# Editing a nanobody against thioredoxin-dependent peroxiredoxin

The target was thioredoxin-dependent peroxiredoxin: MLDAGMRAPAFSLQDDAGQLVTLDDLLAYDANIVLYAYPRDNTPGCTKEACSFRDNFHRLRALGAVVVGVSPDIPEKHASFKKAHELPFILLGDPEKKLLTALGAWGEKILYGKKSMGVIRSTFIIDRSGTIVKVWKKVTPADHGAHVAEFLEKRSLA

The starting nanobody, numbered sequentially rather than by an antibody scheme, was: EVQLVESGGGLVQPGGSLRLSCAASGFTFRYYEMSWVRQAPGKGLEWIGRIVGRGSTAYNPSLKSLVTISRDNSKNTLYLQMNSLRAEDTATYYCARNKYFSLLRETPPEDLDYWGQGTTVTVSS

Here is the predicted structure of the unmutated complex.
């Protein structure tokens, strides 16, 4: 998995509305990018995580954060998930796992004592220069939006 | 409190030019995408374009040749330069803050969370 001090990978992926989005498009907002990787739309954990970012959206926005989700789901499924939960941020479809693999967020998982490949729930903060400055390699879905906001608050005070 | 205050409107002759300004306060200006929108008398809202924090722009295709959006983040100010003005450009011009990231899409009015009071441009001989 990529770590703090490394460069964010380039990508070109469709969002929930089918529009191609690149890293450079996000960097043009002159803000910190909160890129979070999650396994799949509409599961209880992924829903809790997305809703935590939604519920902290205005707080994160005021701290200069752009929230972006990424999963293997196709854009149409993302559009449905976003509408169902009133998510105010974009969701990137990565069905070929290109971005997820480049992040190191696609890897071996142990479920019910068996090894399988899957998305490793993680979050990356990318600064205005495109450098990764923080990584959560282990995420508690329900509280995660608040934890990210707390990190950014401490960083803005420093 | 978020405030947006447009200025620079007035009477201009056809073929003339005008530069509108929008002074922003109450938020960290450089973090936000900003839009210009106009409303001609008796007509609906028409999105003109938007600009992101680092200056990348997108425009309504029908207006692209007539307008230039810029910003000065050190002065918290948004600008709209209009050239070769015609009578159909008579409108109230609003600056507005984007709630979301438009990613080069036209911004629907519901995605603009704060609006200025508007400044009126009249193009008349």
């Amino acid at each position: 998995m990529l770590d703090a001090g490394m460069r964010a990978p380039a990508f070109s992926l469709q969002d929930d509305a089918g529009q191609l989005v690149t890293l450079d498009d996000l960097l043009a907002y002159d803000a910190n990018i909160v890129l979070y990787a999650y396994p799949r739309d509409n599961t209880p954990g992924c829903t809790k995580e997305a809703c935590s970012f939604r519920d902290n959206f205005h707080r994160l926005r005021a701290l200069g954060a752009v929230v972006v989700g990424v999963s293997p789901d196709i854009p149409e499924k993302h559009a449905s998930f976003k509408k169902a939960h009133e998510l105010p941020f974009i969701l990137l479809g990565d069905p070929e796992k290109k971005l997820l693999t480049a992040l190191g967020a696609w890897g071996e998982k142990i479920l019910y004592g068996k090894k399988s490949m899957g998305v490793i729930r993680s979050t990356f903060i990318i600064d205005r220069s495109g450098t990764i400055v923080k990584v959560w390699k282990k995420v508690t879905p329900a509280d995660h939006g608040a934890h990210v906001a707390e990190f950014l608050e401490k960083r803005s005070l420093a | 409190e978020v405030q947006l205050v447009e200025s620079g409107g007035g009477l201009v002759q056809p073929g003339g030019s005008l530069r509108l300004s929008c002074a922003a306060s109450g938020f960290t200006f450089r973090y936000y995408e900003m839009s210009w929108v106009r409303q001609a008398p008796g007509k609906g809202l028409e999105w003109i374009g938007r600009i992101v924090g680092r200056g990348s722009t997108a425009y309504n295709p029908s207006l692209k040749s007539l307008v230039t959006i810029s910003r000065d983040n050190s002065k918290n100010t948004l600008y709209l330069q209009m050239n070769s003005l015609r009578a159909e450009d008579t409108a109230t011009y609003y600056c507005a803050r984007n709630k979301y990231f438009s990613l080069l899409r036209e911004t629907p009015p519901e995605d603009l969370d704060y609006w200025g009071q508007g400044t009126t441009v009249t193009v008349s001989s």

All structures and outcomes here were predicted by computer, and none was measured in a binding experiment.

## The arginines facing target D30

In this binder, R30E was predicted to reduce binding. In CDR1, R30 had formed a salt bridge with target D30, despite lying near the positive target R128. With glutamate, the binder could not be placed reliably on the target. Repulsion from target D30 may have outweighed any attraction to target R128.

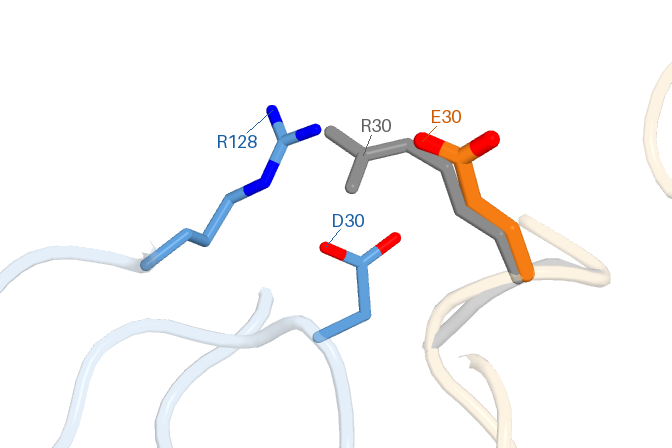
R30E overlaid on the earlier pose, with the old side chain gray, the new one orange, and target D30 and R128 blue. Dashes in these pictures mark polar contacts in a single prediction; the description keeps to bonds found in a majority of the models.

Under R54Y, the predicted affinity moved downward. In CDR2, R54 had made a salt bridge with target D30 and hydrogen bonds to the backbones of target A28 and R128. The variant had no dependable binding position, possibly because tyrosine lacks arginine's charge and flexible reach. The starting design remained the running best.

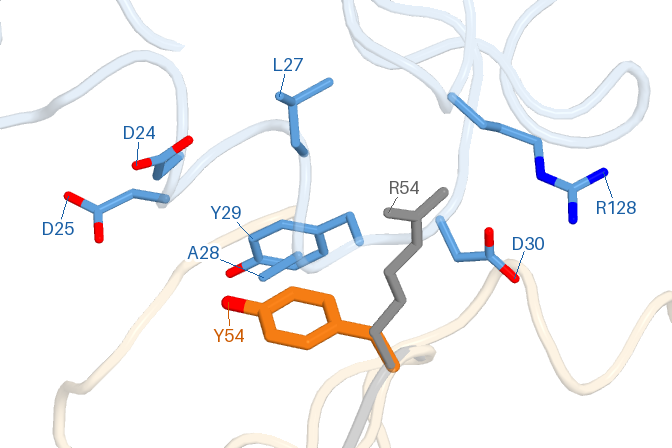
R54Y overlaid on the earlier pose, near target A28, Y29, D30 and R128.

## CDR3 and the surface around target R61

Incorporating N98G was expected to boost affinity. Binder N98 had only grazed target R61, a helix residue, whereas G98 made a backbone hydrogen bond to it. Glycine allows backbone angles that other residues resist, which may have let CDR3 settle against the helix. This variant became the running best.

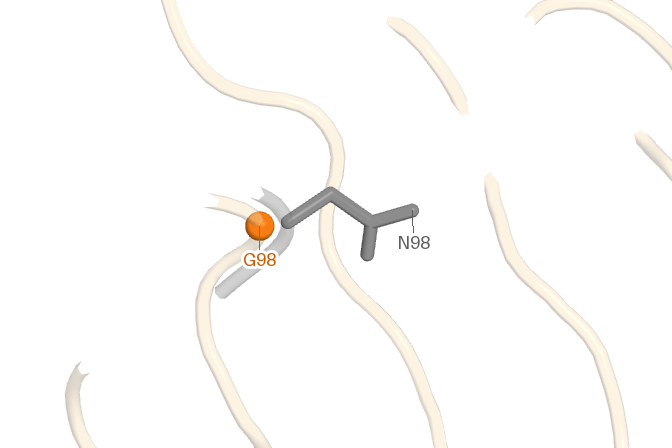
N98G in the binder, with no target residue close enough to be drawn.

When Y32F/F101L/L104G was applied, computed binding went up. Binder F32 lay against target R61 as the tyrosine had. L101 kept the phenylalanine's contacts with target Y29 and V66 but not R61, and G104 gave up a marginal contact with target Q19.

Nearby, binder R105 and the L103 backbone gained hydrogen bonds to target Q19, while R54 stopped packing against target R128, and L103 against target V21. The loop may have shifted favorably, but no single edit could be credited. All three entered the running best.

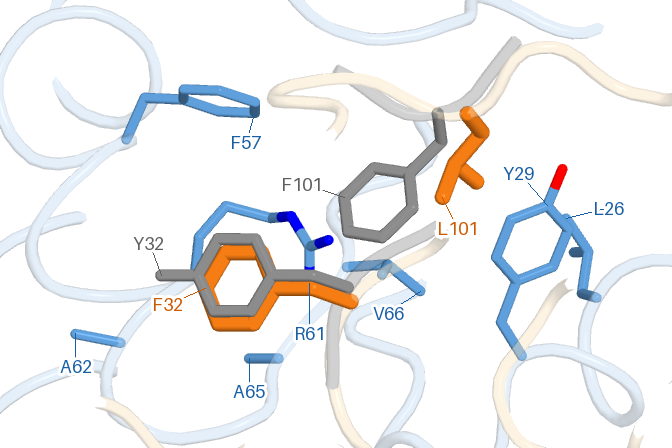
F101L and Y32F near target Y29, F57, R61 and V66.

## CDR1 beside target Y29 and D30

The prediction for R30G was a probable loss in affinity. Glycine gave up the salt bridge to target D30 and the packing against target R128, only brushing target Y29 and D30. Binder R105 also lost its hydrogen bond to target Q19. Since removing and reversing the charge both hurt, the arginine's salt bridge seemed worth its positively charged neighbor.

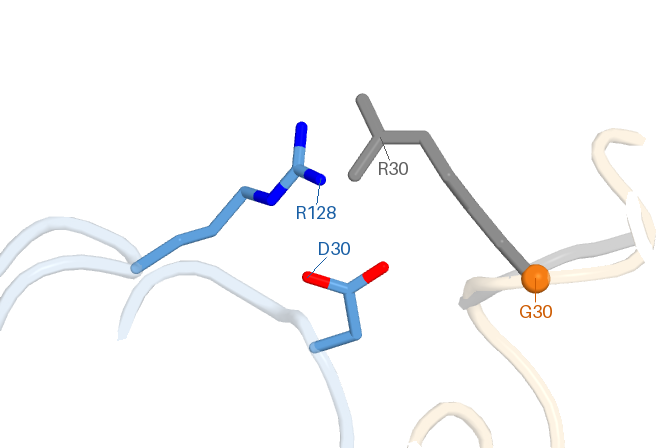
R30G beside target D30 and R128.

In this binder, E33M sharply reduced modelled binding. E33 had packed against target Y29 and hydrogen-bonded to it, while methionine hardly reached it. Binder L103 gained contact with target V21 but lost its backbone hydrogen bonds to target Q19 and Y29. A carboxylate readily accepts a hydrogen bond from a tyrosine hydroxyl, so E33 may have held that ring in place for CDR3 too.

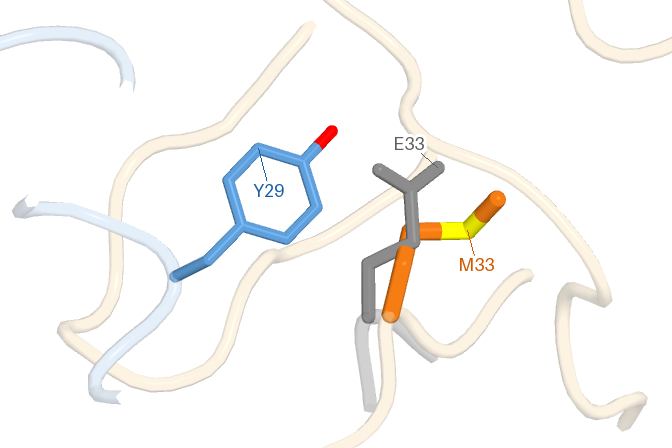
E33M beside target Y29.

## CDR2 against target A28 and Y29

Under V52M, predicted affinity moved steeply downward. Methionine rested on target A28 and Y29, as valine had. Elsewhere, binder L101 and L103 gained packing against target I90 and V21, respectively, but R30 lost its packing against target R128, and L103 its backbone hydrogen bond to target Y29. The longer side chain may have nudged the surrounding loops out of position.

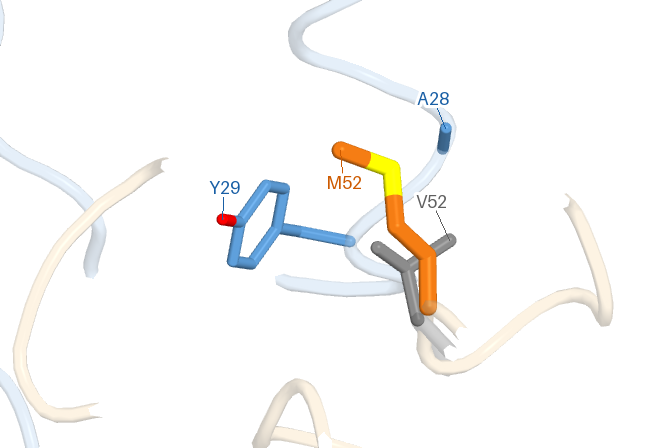
V52M beside target A28 and Y29.

Incorporating V52F was expected to reduce affinity greatly. Valine had fitted against target A28 and Y29, but the phenylalanine variant yielded no trustworthy arrangement of the complex. A large, rigid ring probably needed more room than this helical surface offered.

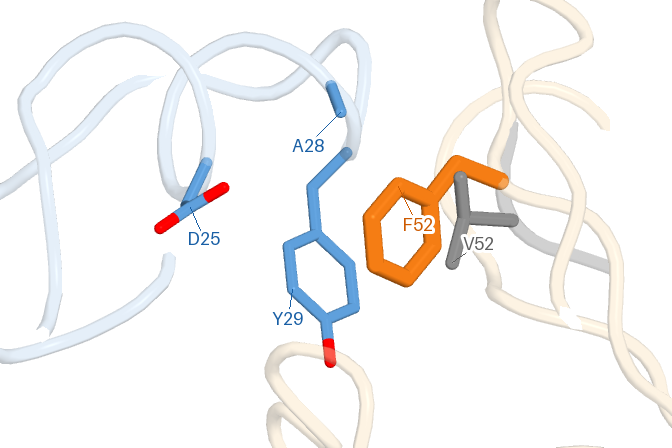
V52F near target D25, A28 and Y29.

When R50I was applied, computed binding went down. Binder R50 had only skimmed target Y29, and isoleucine made no consistent target contact. So small a difference did not explain the loss, and the running best kept R50.

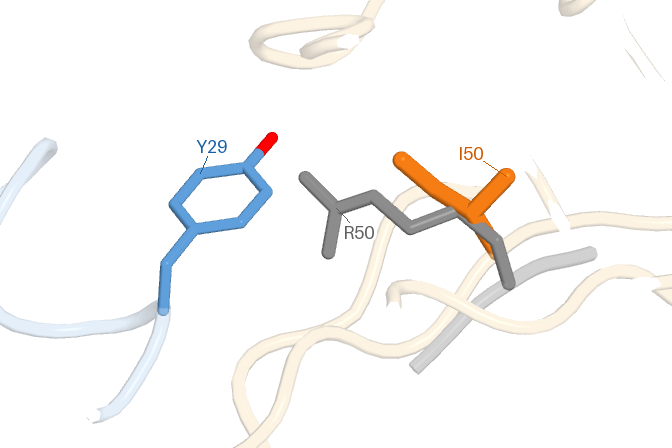
R50I near target Y29.

## CDR1 and CDR3 along target R61 and V66

The prediction for F32Y was probably no real difference in affinity. Either ring lay against target R61, so the hydroxyl appeared dispensable. This reversal suggested that the earlier gain from Y32F/F101L/L104G owed more to its CDR3 edits, though it did not separate them. The running best retained F32.

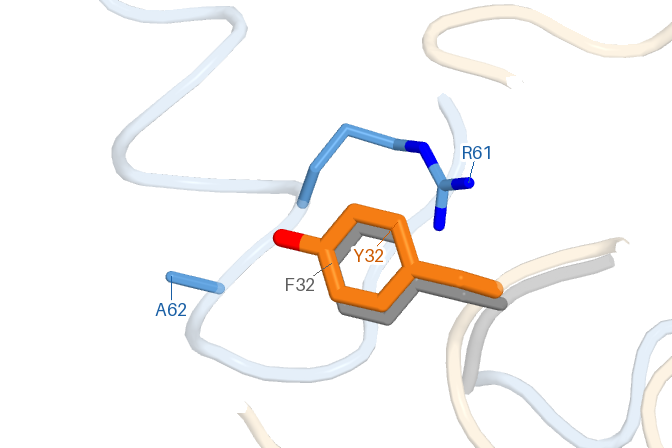
F32Y beside target R61 and A62.

In this binder, L101P was predicted to boost binding. Proline preserved leucine's contacts with target Y29 and V66. Its neighbor Y100 left target P88, gaining packing against target V66 and a hydrogen bond to the backbone of target V67, and binder R54 again packed against target R128. Proline restricts the backbone and may have steered Y100 toward that target strand. This variant became the running best.

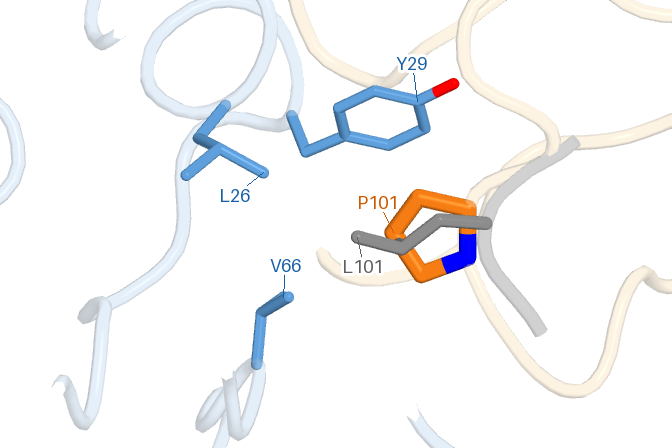
L101P near target L26, Y29 and V66.

Under F32E/Y100W/L103H, modelled affinity fell a long way. E32 still lay against target R61 and added a salt bridge to it. However, Y100 had nestled among target F57, V66, F89 and I90, hydrogen-bonding to the target backbone at V67 and I90, whereas W100 packed only against target P88. H103 kept contact with target V21 and I90 but lost target D25 and Y29, including the backbone hydrogen bond to the latter.

Packing also disappeared between binder R54 and target R128, and between P101 and target V66. Disruption of CDR3 plausibly outweighed the new salt bridge, although no edit could be blamed individually. None was kept.

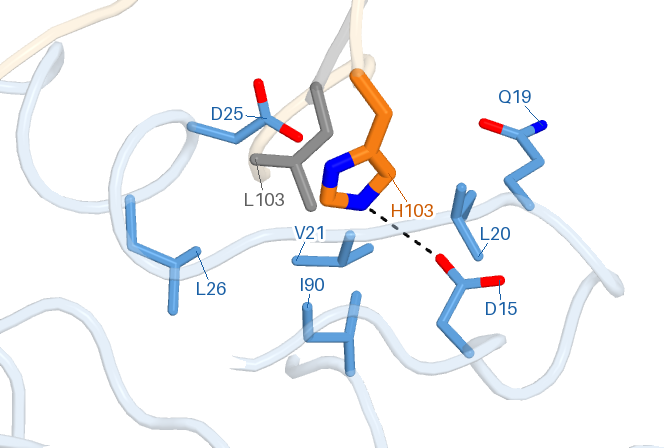
L103H near target Q19, V21, D25 and I90.

## CDR1 and CDR2 along target A28 to D30

Incorporating R54Y into the running best was expected to reduce affinity severely. Arginine had packed against target A28, D30 and R128, with a salt bridge to the aspartate. As in the starting design, tyrosine left the binder without a reliable placement. The improvements made elsewhere apparently could not replace this CDR2 anchor.

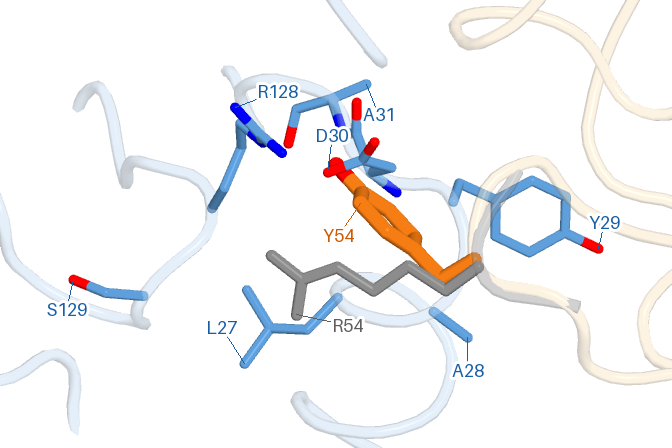
R54Y overlaid on the earlier pose, near target A28, D30, R128 and S129.

When V52L was applied, computed binding went down. Leucine still met target A28 and Y29, and binder Y100 gained contact with target P88. Yet E33 lost its packing and hydrogen bond with target Y29, and binder K99 lost its backbone hydrogen bond to target R61. Even one extra carbon seemed enough to disturb other contacts, and valine stayed.

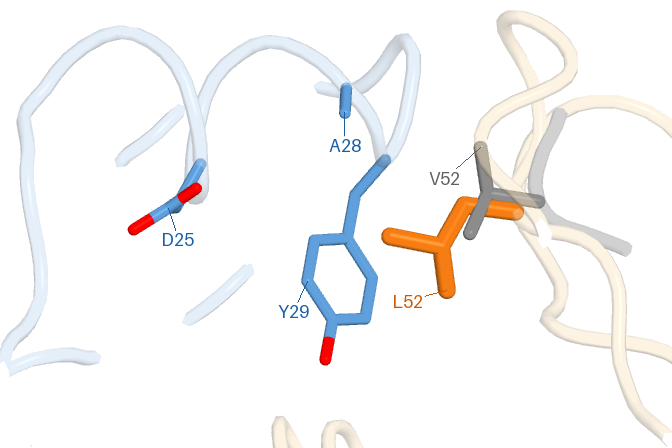
V52L near target D25, A28 and Y29.

The prediction for T28Y/R30E/V52F was a large loss in affinity. Binder T28 had scarcely reached target A62, while R30 had engaged target D30 and R128, and V52 had rested on target A28 and Y29. The variant could not be positioned with any certainty. R30E and V52F had each hurt earlier designs and probably contributed here, leaving the effect of T28Y unknown.

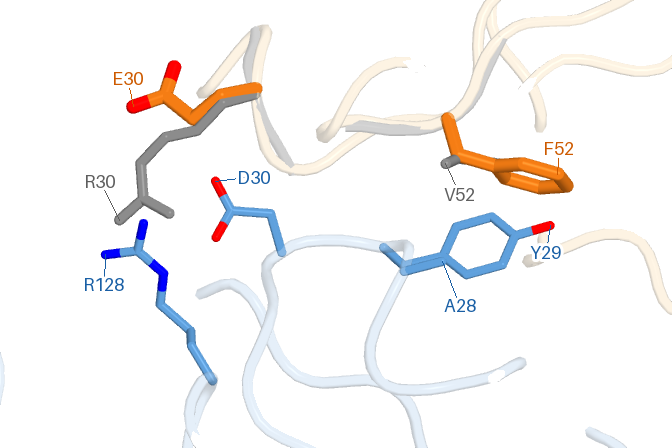
R30E and V52F overlaid on the earlier pose, near target A28, Y29, D30 and R128.

## The interface as a whole

The overall best design carried Y32F/N98G/F101P/L104G relative to the start. Its predicted binding was far better, with moderate confidence in the modelled interface.

Its sequence was: EVQLVESGGGLVQPGGSLRLSCAASGFTFRYFEMSWVRQAPGKGLEWIGRIVGRGSTAYNPSLKSLVTISRDNSKNTLYLQMNSLRAEDTATYYCARGKYPSLGRETPPEDLDYWGQGTTVTVSS

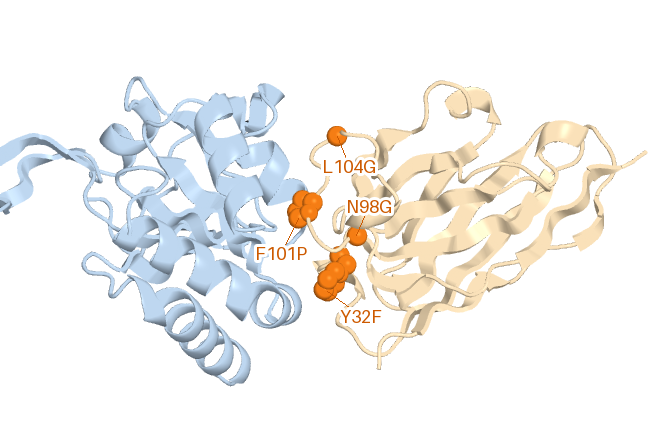
The whole final complex, with the target pale blue, the binder pale orange, and side chains that differ from the start as orange spheres.

The predictions favored a binder that surrounded target Y29, using a hydrogen-bond acceptor at E33, a compact hydrophobic side chain at V52, and backbone hydrogen bonds from S102 and L103. Beside that patch, they favored arginines at binder positions 30 and 54 to pair with target D30. They also preferred R50 to isoleucine, for reasons the contacts left unclear.

In CDR3, the predictions favored glycine at 98 and proline at 101, probably for the loop shape they allowed. That loop presented Y100 and L103 to hydrophobic target residues around I90, with the tyrosine hydroxyl reaching the target backbone, although these two positions and G104 were never tested alone. At binder position 32, either phenylalanine or tyrosine served against target R61.

The edits to avoid, by these predictions, were those that removed the positive charge at binder position 30 or 54, made position 33 nonpolar, or put anything larger than valine at position 52.